The target was thioredoxin from Haloquadratum walsbyi.

Target sequence: MTVKLLDFYADWCGPCKTQDPILDELESDYNEVAFEKIDVDSKQDIANQYEVRSLPTVVIENDDGVVDRFIGVTQREDIETAIQQAL

Starting minibinder sequence: SEDEALRVLARAIAAGFAPADGLPPAGLLAKVERMSIEQVKRRLLIMAGNADDTVLEQSRRWARENLSPDEQRMFRQQFPKFVALRDELARQ

Folding the sequences together gives this model.
């Protein structure tokens, strides 16, 4: 399975700053997962495609589609579980 | 114009998201001037999904302290519509 983690954020989003180090740590531990940061201000079409309305939002998808979606600051444990399910 | 009023609104709302130190990033406010009106509207939609009462209060205060009288009039015309949008999104 090809797994992507989509990190939807904006520069004005304070809670996104809290989410960042959690995702950075996961990225260093999961080289097989493609981490993509999506700035909703500059990539509005992608944010609309995934129907992102609240930030931060993390989407995990694989070849079968969206596996999980997390709205709000989400701890490593929940995201890691979804990554492992998507692999 | 309506477009100008939406841009004024977008700047003030973005300023309301400023961190506890009270200063919005300078590039954040300048971005609105470079965006198309469609991009401004989309940004406002996402900001409405993330604006709590603290953000709204900070936006009102920033507008009072930083906008010209004409811009404050535009902000007052648009801000109730923004609050209504925020409230609608919270019910979903």
């Amino acid at each position: 399975m090809t797994v992507k983690l989509l990190d939807f954020y904006a520069d004005w989003c304070g809670p996104c700053k809290t989410q960042d180090p959690i995702l950075d740590e996961l990225e260093s531990d999961y080289n097989e997962v493609a981490f993509e940061k999506i700035d909703v201000d500059s990539k509005q079409d992608i944010a609309n495609q995934y129907e992102v309305r609240s930030l931060p939002t993390v989407v995990i998808e694989n070849d079968d589609g969206v596996v999980d979606r997390f709205i709000g600051v989400t701890q490593r444990e929940d995201i890691e579980t979804a990554i492992q399910q998507a692999l | 114009s309506e477009d100008e009023a939406l841009r004024v609104l977008a700047r003030a709302i973005a300023a309301g998201f400023a961190p506890a130190d009270g200063l919005p990033p300078a590039g954040l406010l300048a971005k609105v001037e470079r965006m198309s009106i469609e991009q401004v509207k989309r940004r406002l939609l996402i900001m409405a999904g993330n604006a709590d009462d603290t953000v709204l209060e900070q936006s009102r205060r920033w507008a009072r302290e930083n906008l010209s009288p004409d811009e404050q009039r535009m902000f007052r015309q648009q801000f109730p519509k923004f609050v209504a949008l925020r409230d609608e999104l919270a019910r979903q």

All structures here were generated by modelling, and the effects on binding were predicted by scoring those interfaces, not measured.

Round 1 introduced G49P into helix 3 of the binder, and predicted binding was reduced relative to the starting design. Gly49 had only grazed target Arg53 and Ser54, yet with proline the complex could not be modelled reliably. Proline lacks the backbone NH that a helix uses for hydrogen bonding, so it probably disturbed the helix itself. The starting design remained the reference.

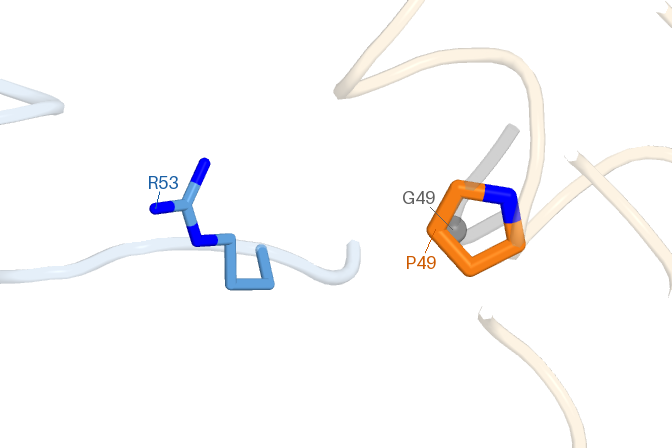
G49P beside target Arg53, with the old side chain in gray, the new one in orange and the target's residues in blue. In every panel, a dashed line is a polar contact in that particular model; the discussion ignores those that don't recur across predictions.

In round 2, N50Y, also in helix 3, greatly increased predicted affinity. Asn50 had rested against target Trp12, Ser54 and Leu55 and hydrogen-bonded to the backbone of Arg53 and Leu55. Tyr50 gave up those bonds but packed against Trp12, Val40 and the whole stretch from Val52 to Leu55. Its large ring probably covered this partly hydrophobic patch better than a small amide could.

The binder also shifted on the target. Its Phe17 gained a backbone-to-backbone hydrogen bond with target Gly14, Pro19 came against the same glycine, and Pro25 met target Lys17. Meanwhile, binder Lys31 lost its salt bridges to target Asp39 and Asp41, and binder Gln39 lost a backbone hydrogen bond to target Gln44. The N50Y design became the reference.

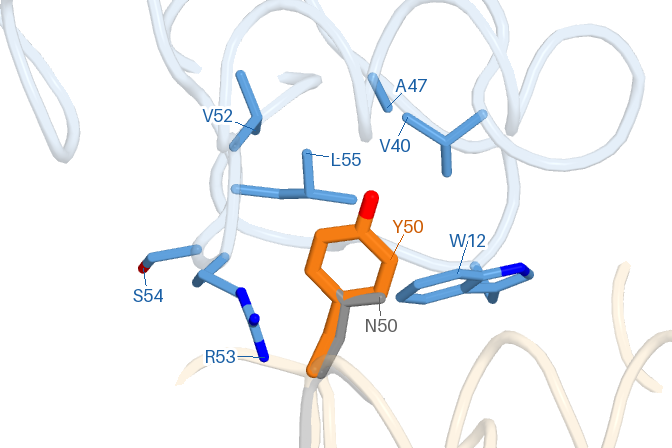
N50Y among target Trp12, Val40, Ala47 and Val52 to Leu55, with the old binder laid onto the new pose.

R43F, the helix 3 mutation of round 3, was strongly disfavored by the calculation. Binder Arg43 had formed salt bridges with target Asp11 and Asp41 while lying against Trp12. With phenylalanine, no dependable binding arrangement emerged. A nonpolar ring cannot pair with carboxylates, which likely accounted for the loss.

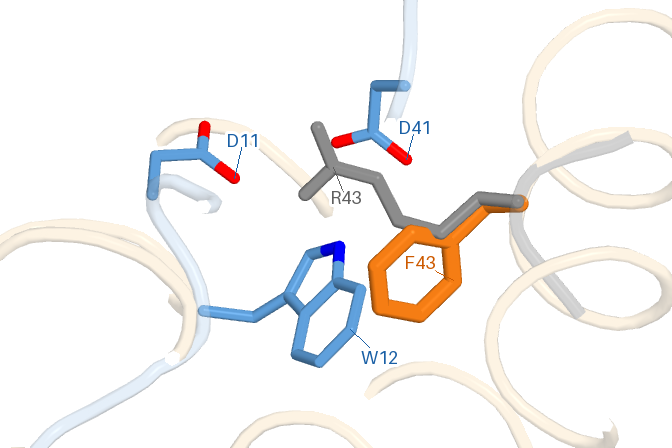
R43F near target Asp11, Trp12 and Asp41, with the variant laid onto the earlier design's pose.

Round 4 made R43Q at the same position, and the result was far inferior by the score. The placement of the binder was again uncertain. Glutamine can donate hydrogen bonds, but it is shorter than arginine and neutral, so polarity alone seemed insufficient for the target's two aspartates.

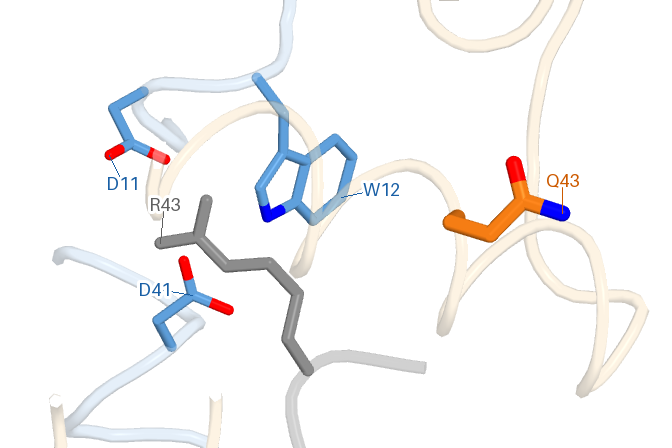
The R43Q variant laid onto the earlier design's pose, with target Asp11, Trp12 and Asp41.

With F17M in helix 1, round 5 saw predicted affinity decrease. Met17 kept both the packing against target Trp12 and the backbone hydrogen bond to Gly14, so the contacts did not explain the decline. A flexible chain may simply have matched the flat indole less well than a rigid ring.

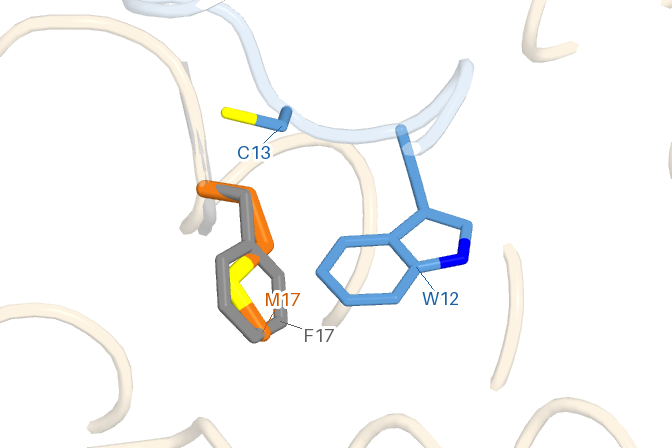
F17M next to target Trp12 and Cys13.

Round 6 tested F17Q, which sharply reduced predicted binding. Where binder Phe17 had offered a nonpolar face to target Trp12, glutamine supplied a polar amide, and the modelling yielded no trustworthy complex. Since methionine had cost less, hydrophobic character appeared to matter here.

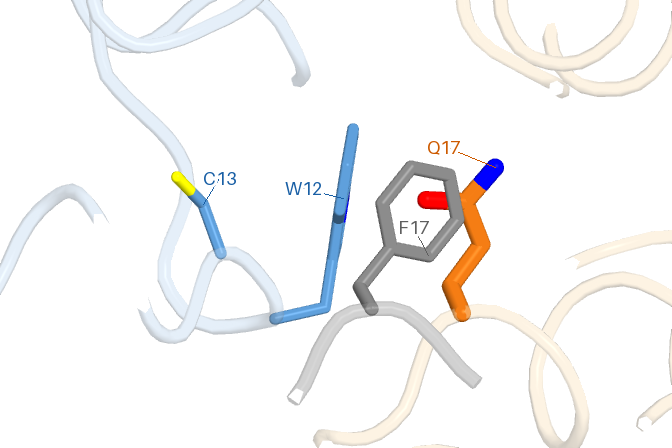
Target Trp12 and Cys13 beside the F17Q mutation.

The calculation heavily disfavored R43H in round 7. His43 still lay against target Trp12, but the salt bridges to Asp11 and Asp41 were gone, and binder Leu28 lost its contact with Asp11. Histidine is short and mostly uncharged at neutral pH. Touching the tryptophan apparently could not make up for losing arginine's charge and reach.

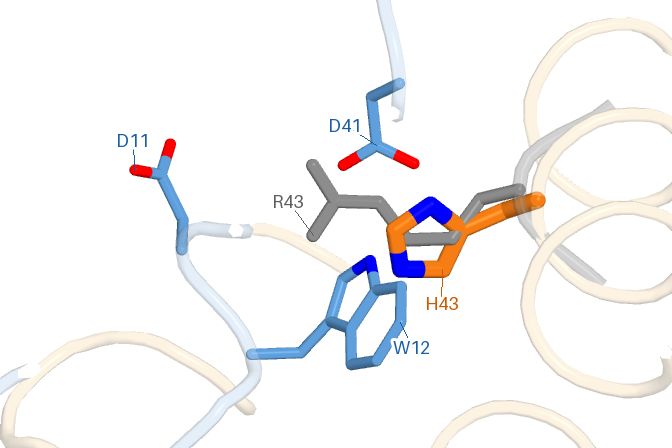
R43H with target Asp11, Trp12 and Asp41.

In round 8, P19L changed the loop after helix 1, and predicted affinity decreased steeply. Binder Pro19 had nestled against target Gly14 and Pro15, whereas Leu19 found no lasting partner. Binder Asp21 took up contact with both residues and hydrogen-bonded to the Gly14 backbone. However, the bond from binder Phe17 to Gly14 disappeared, as did the contact of binder Pro25 with target Lys17. Proline's rigidity may have held the loop in a shape that suited this surface.

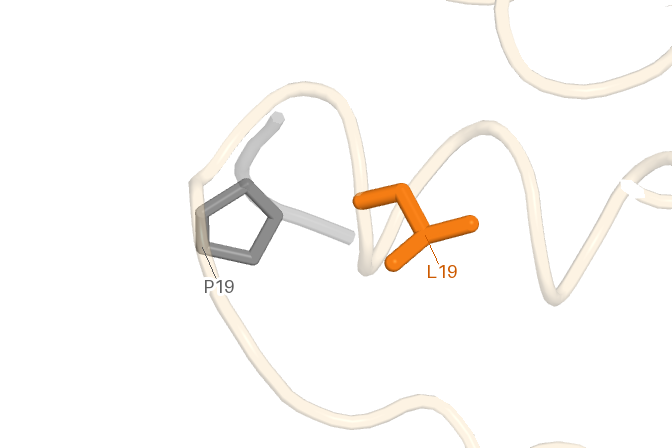
P19L with the old binder laid onto the new pose and no target residue near enough to draw.

F17Y followed in round 9 and was inferior to the reference by the score. Tyr17 stayed against target Trp12 but no longer made the backbone hydrogen bond to Gly14. The added hydroxyl may have been awkward to accommodate, nudging the backbone away. Like the methionine and glutamine results, this suggested a preference for a ring that is wholly nonpolar.

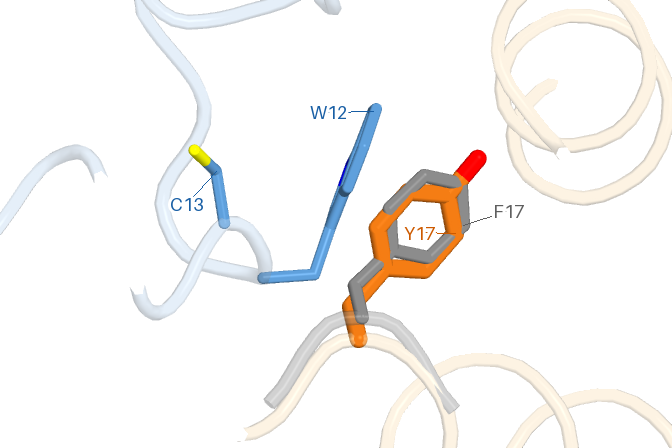
F17Y alongside target Trp12 and Cys13.

Round 10 placed R42H in helix 3 and left predicted binding essentially unchanged. Binder Arg42 had been only marginally in contact with target Asp41 and Ser42. His42 formed a hydrogen bond to the Asp41 backbone, but at the rim of the interface such a bond may be worth little more than one to water. The mutation was not kept.

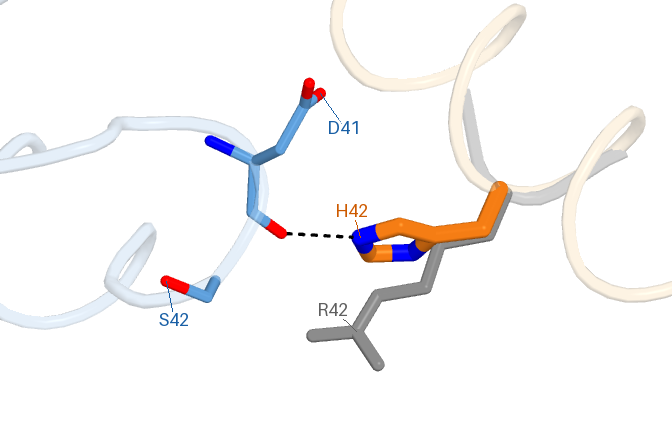
R42H near target Asp41 and Ser42.

For R43Y, in round 11, predicted binding was greatly reduced. The salt bridges of binder Arg43 to target Asp11 and Asp41 gave way to a complex with no well-defined geometry. Tyrosine offers a ring and a hydrogen-bond donor but no positive charge, the likely shortcoming it shared with phenylalanine, glutamine and histidine.

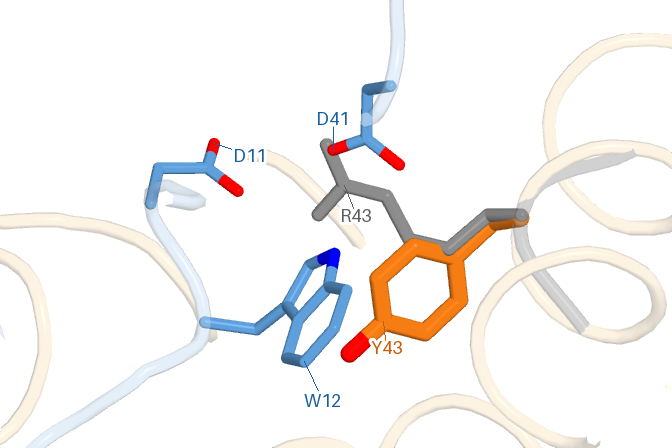
R43Y by target Asp11, Trp12 and Asp41, with the variant laid onto the earlier design's pose.

Round 12 brought Y50D, which proved far inferior by the score. Binder Tyr50 had spanned target Trp12, Val40 and Val52 to Leu55, and with aspartate the binder could not be placed with any certainty. A short carboxylate would leave much of that patch uncovered and would be costly to strip of water among nonpolar side chains.

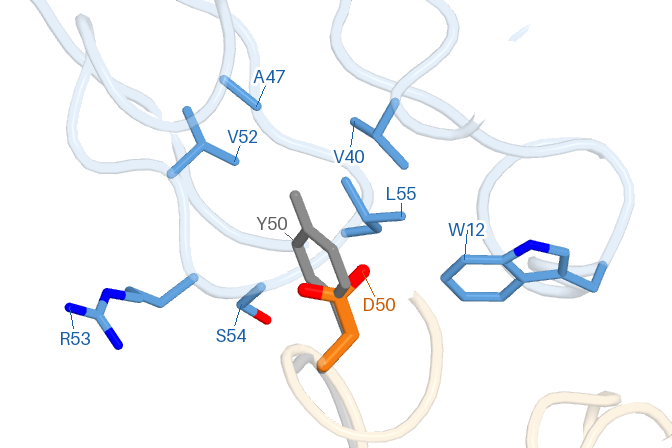
The Y50D variant laid onto the earlier design's pose, with target Trp12, Val40, Ala47 and Val52 to Leu55.

Predicted affinity decreased substantially with I46K, the helix 3 mutation in round 13. Binder Ile46 had packed against target Asp41, and the lysine variant gave no credible docked structure. Although a positive charge might seem suited to an aspartate neighbor, the position probably needed isoleucine's compact, nonpolar shape instead.

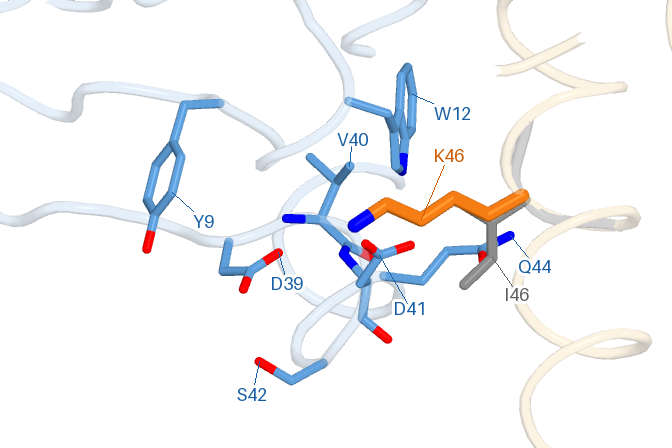
I46K near target Trp12, Val40, Asp41 and Gln44, with the variant laid onto the earlier design's pose.

Round 14 changed the binder's C-terminal residue with Q92N, and the calculation was indifferent to it. Neither glutamine nor asparagine kept up any contact with the target, so shortening the side chain presumably had little to affect. The reference retained Gln92.

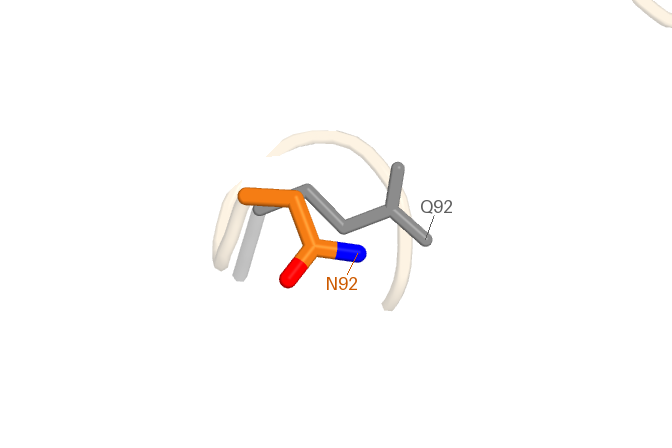
Q92N, with no target residue within drawing distance.

K31N, in helix 2, was disfavored by the calculation in round 15. Binder Lys31 had formed a salt bridge with target Asp11, while the shorter, neutral Asn31 did not engage the target consistently. Binder Pro25 also lost touch with target Lys17, and binder Leu28 with Asp11. The lysine probably helped tether this side of the binder, although replacing it cost less than replacing Arg43.

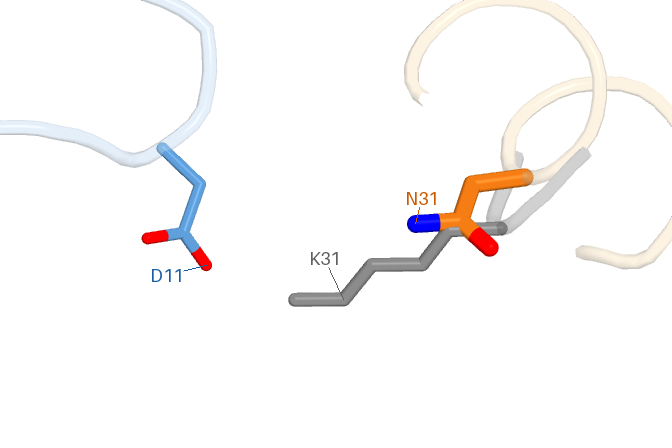
K31N and target Asp11.

In round 16, L28F in helix 2 improved predicted binding. Phe28 packed against target Asp11 and Trp12, just as Leu28 had, but its broader aromatic face may have fitted the tryptophan more closely. Binder Pro25 gained contact with Trp12, and Arg43 now packed against Asp41. In exchange, binder Phe17 lost its backbone bond to target Gly14, Pro19 left that glycine, and Pro25 left target Lys17, so those interactions appeared dispensable. The design carrying N50Y and L28F became the reference.

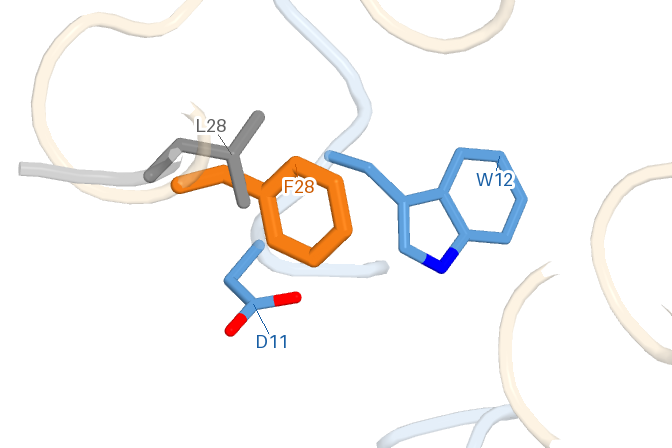
L28F against target Asp11 and Trp12.

Round 17 tried G49A, with no appreciable change in predicted affinity. Binder Gly49 had just brushed target Arg53, and Ala49 made no persistent contact. The tolerance of helix-friendly alanine supported the idea that proline's earlier penalty came from the backbone. Gly49 stayed in the reference.

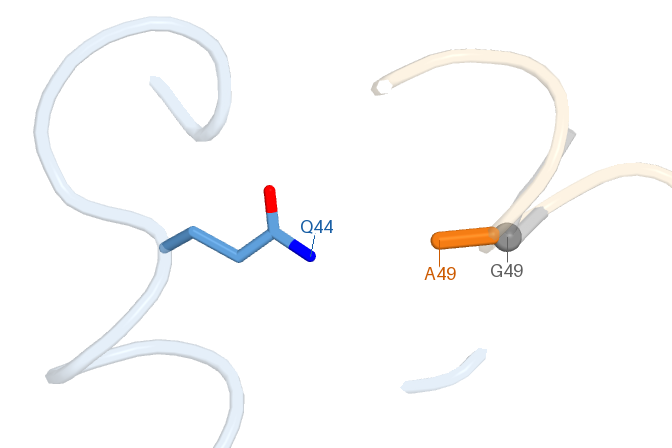
G49A near target Gln44.

I46F, in round 18, was markedly inferior by the score. In the current reference, binder Ile46 leaned on target Gln44, whereas Phe46 lay against Asp41. That exchange alone did not explain so large a penalty. Taken with the lysine result, it suggested that the space suited a compact branched side chain and that hydrophobicity was not enough.

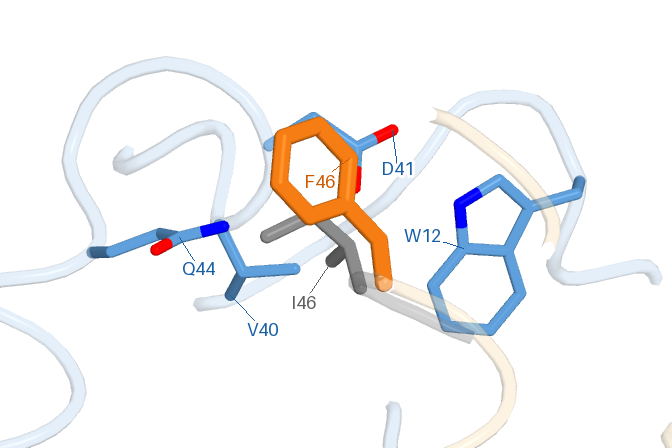
I46F among target Trp12, Val40, Asp41 and Gln44.

Round 19 restored the starting residue with Y50N, and predicted binding was severely reduced. Without the binder's tyrosine across target Trp12, Val40 and Val52 to Leu55, the model of the complex became unreliable, even with Phe28 present. As with aspartate, a small polar side chain seemed unable to stand in for the ring.

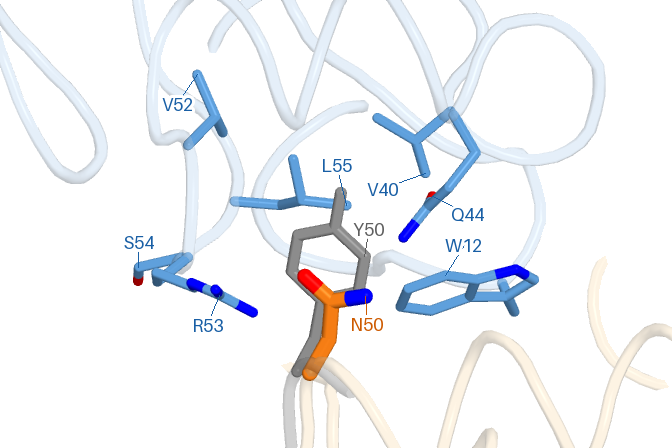
Y50N near target Trp12, Val40, Gln44 and Val52 to Leu55, with the variant laid onto the earlier design's pose.

The best design overall was the reference from round 16, carrying N50Y and L28F. It was far superior to the starting design by the score, and its interface was predicted with confidence.

Final minibinder sequence: SEDEALRVLARAIAAGFAPADGLPPAGFLAKVERMSIEQVKRRLLIMAGYADDTVLEQSRRWARENLSPDEQRMFRQQFPKFVALRDELARQ

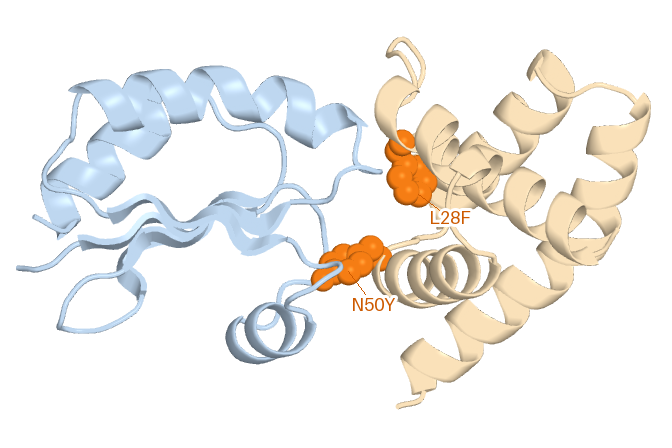
The whole final complex, with the target in pale blue, the binder in pale orange and the side chains that differ from the start as orange spheres.

Overall, the predictions favored a binder that surrounded the target's Trp12 with aromatic and other nonpolar side chains. Tyrosine at binder position 50 gave the largest gain, reaching from Trp12 across Val40 and Val52 to Leu55. Phenylalanine was preferred at positions 17 and 28, with Pro25 and Met47 also lining the tryptophan, although those two were never varied. Beside this patch, the target's acidic residues called for long, positively charged partners: Arg43 for Asp11 and Asp41, and Lys31 for Asp11. Compact Ile46 against target Gln44 and rigid Pro19 against target Pro15 completed the favored interface.

The calculations argued against small polar residues at binder position 50, neutral residues at 43 or 31, and methionine, tyrosine or especially glutamine at 17. They also disfavored lysine or phenylalanine at 46, leucine at 19 and proline within helix 3 at 49. Mild substitutions at the peripheral positions 42 and 49, or at the distant position 92, made little difference to predicted binding.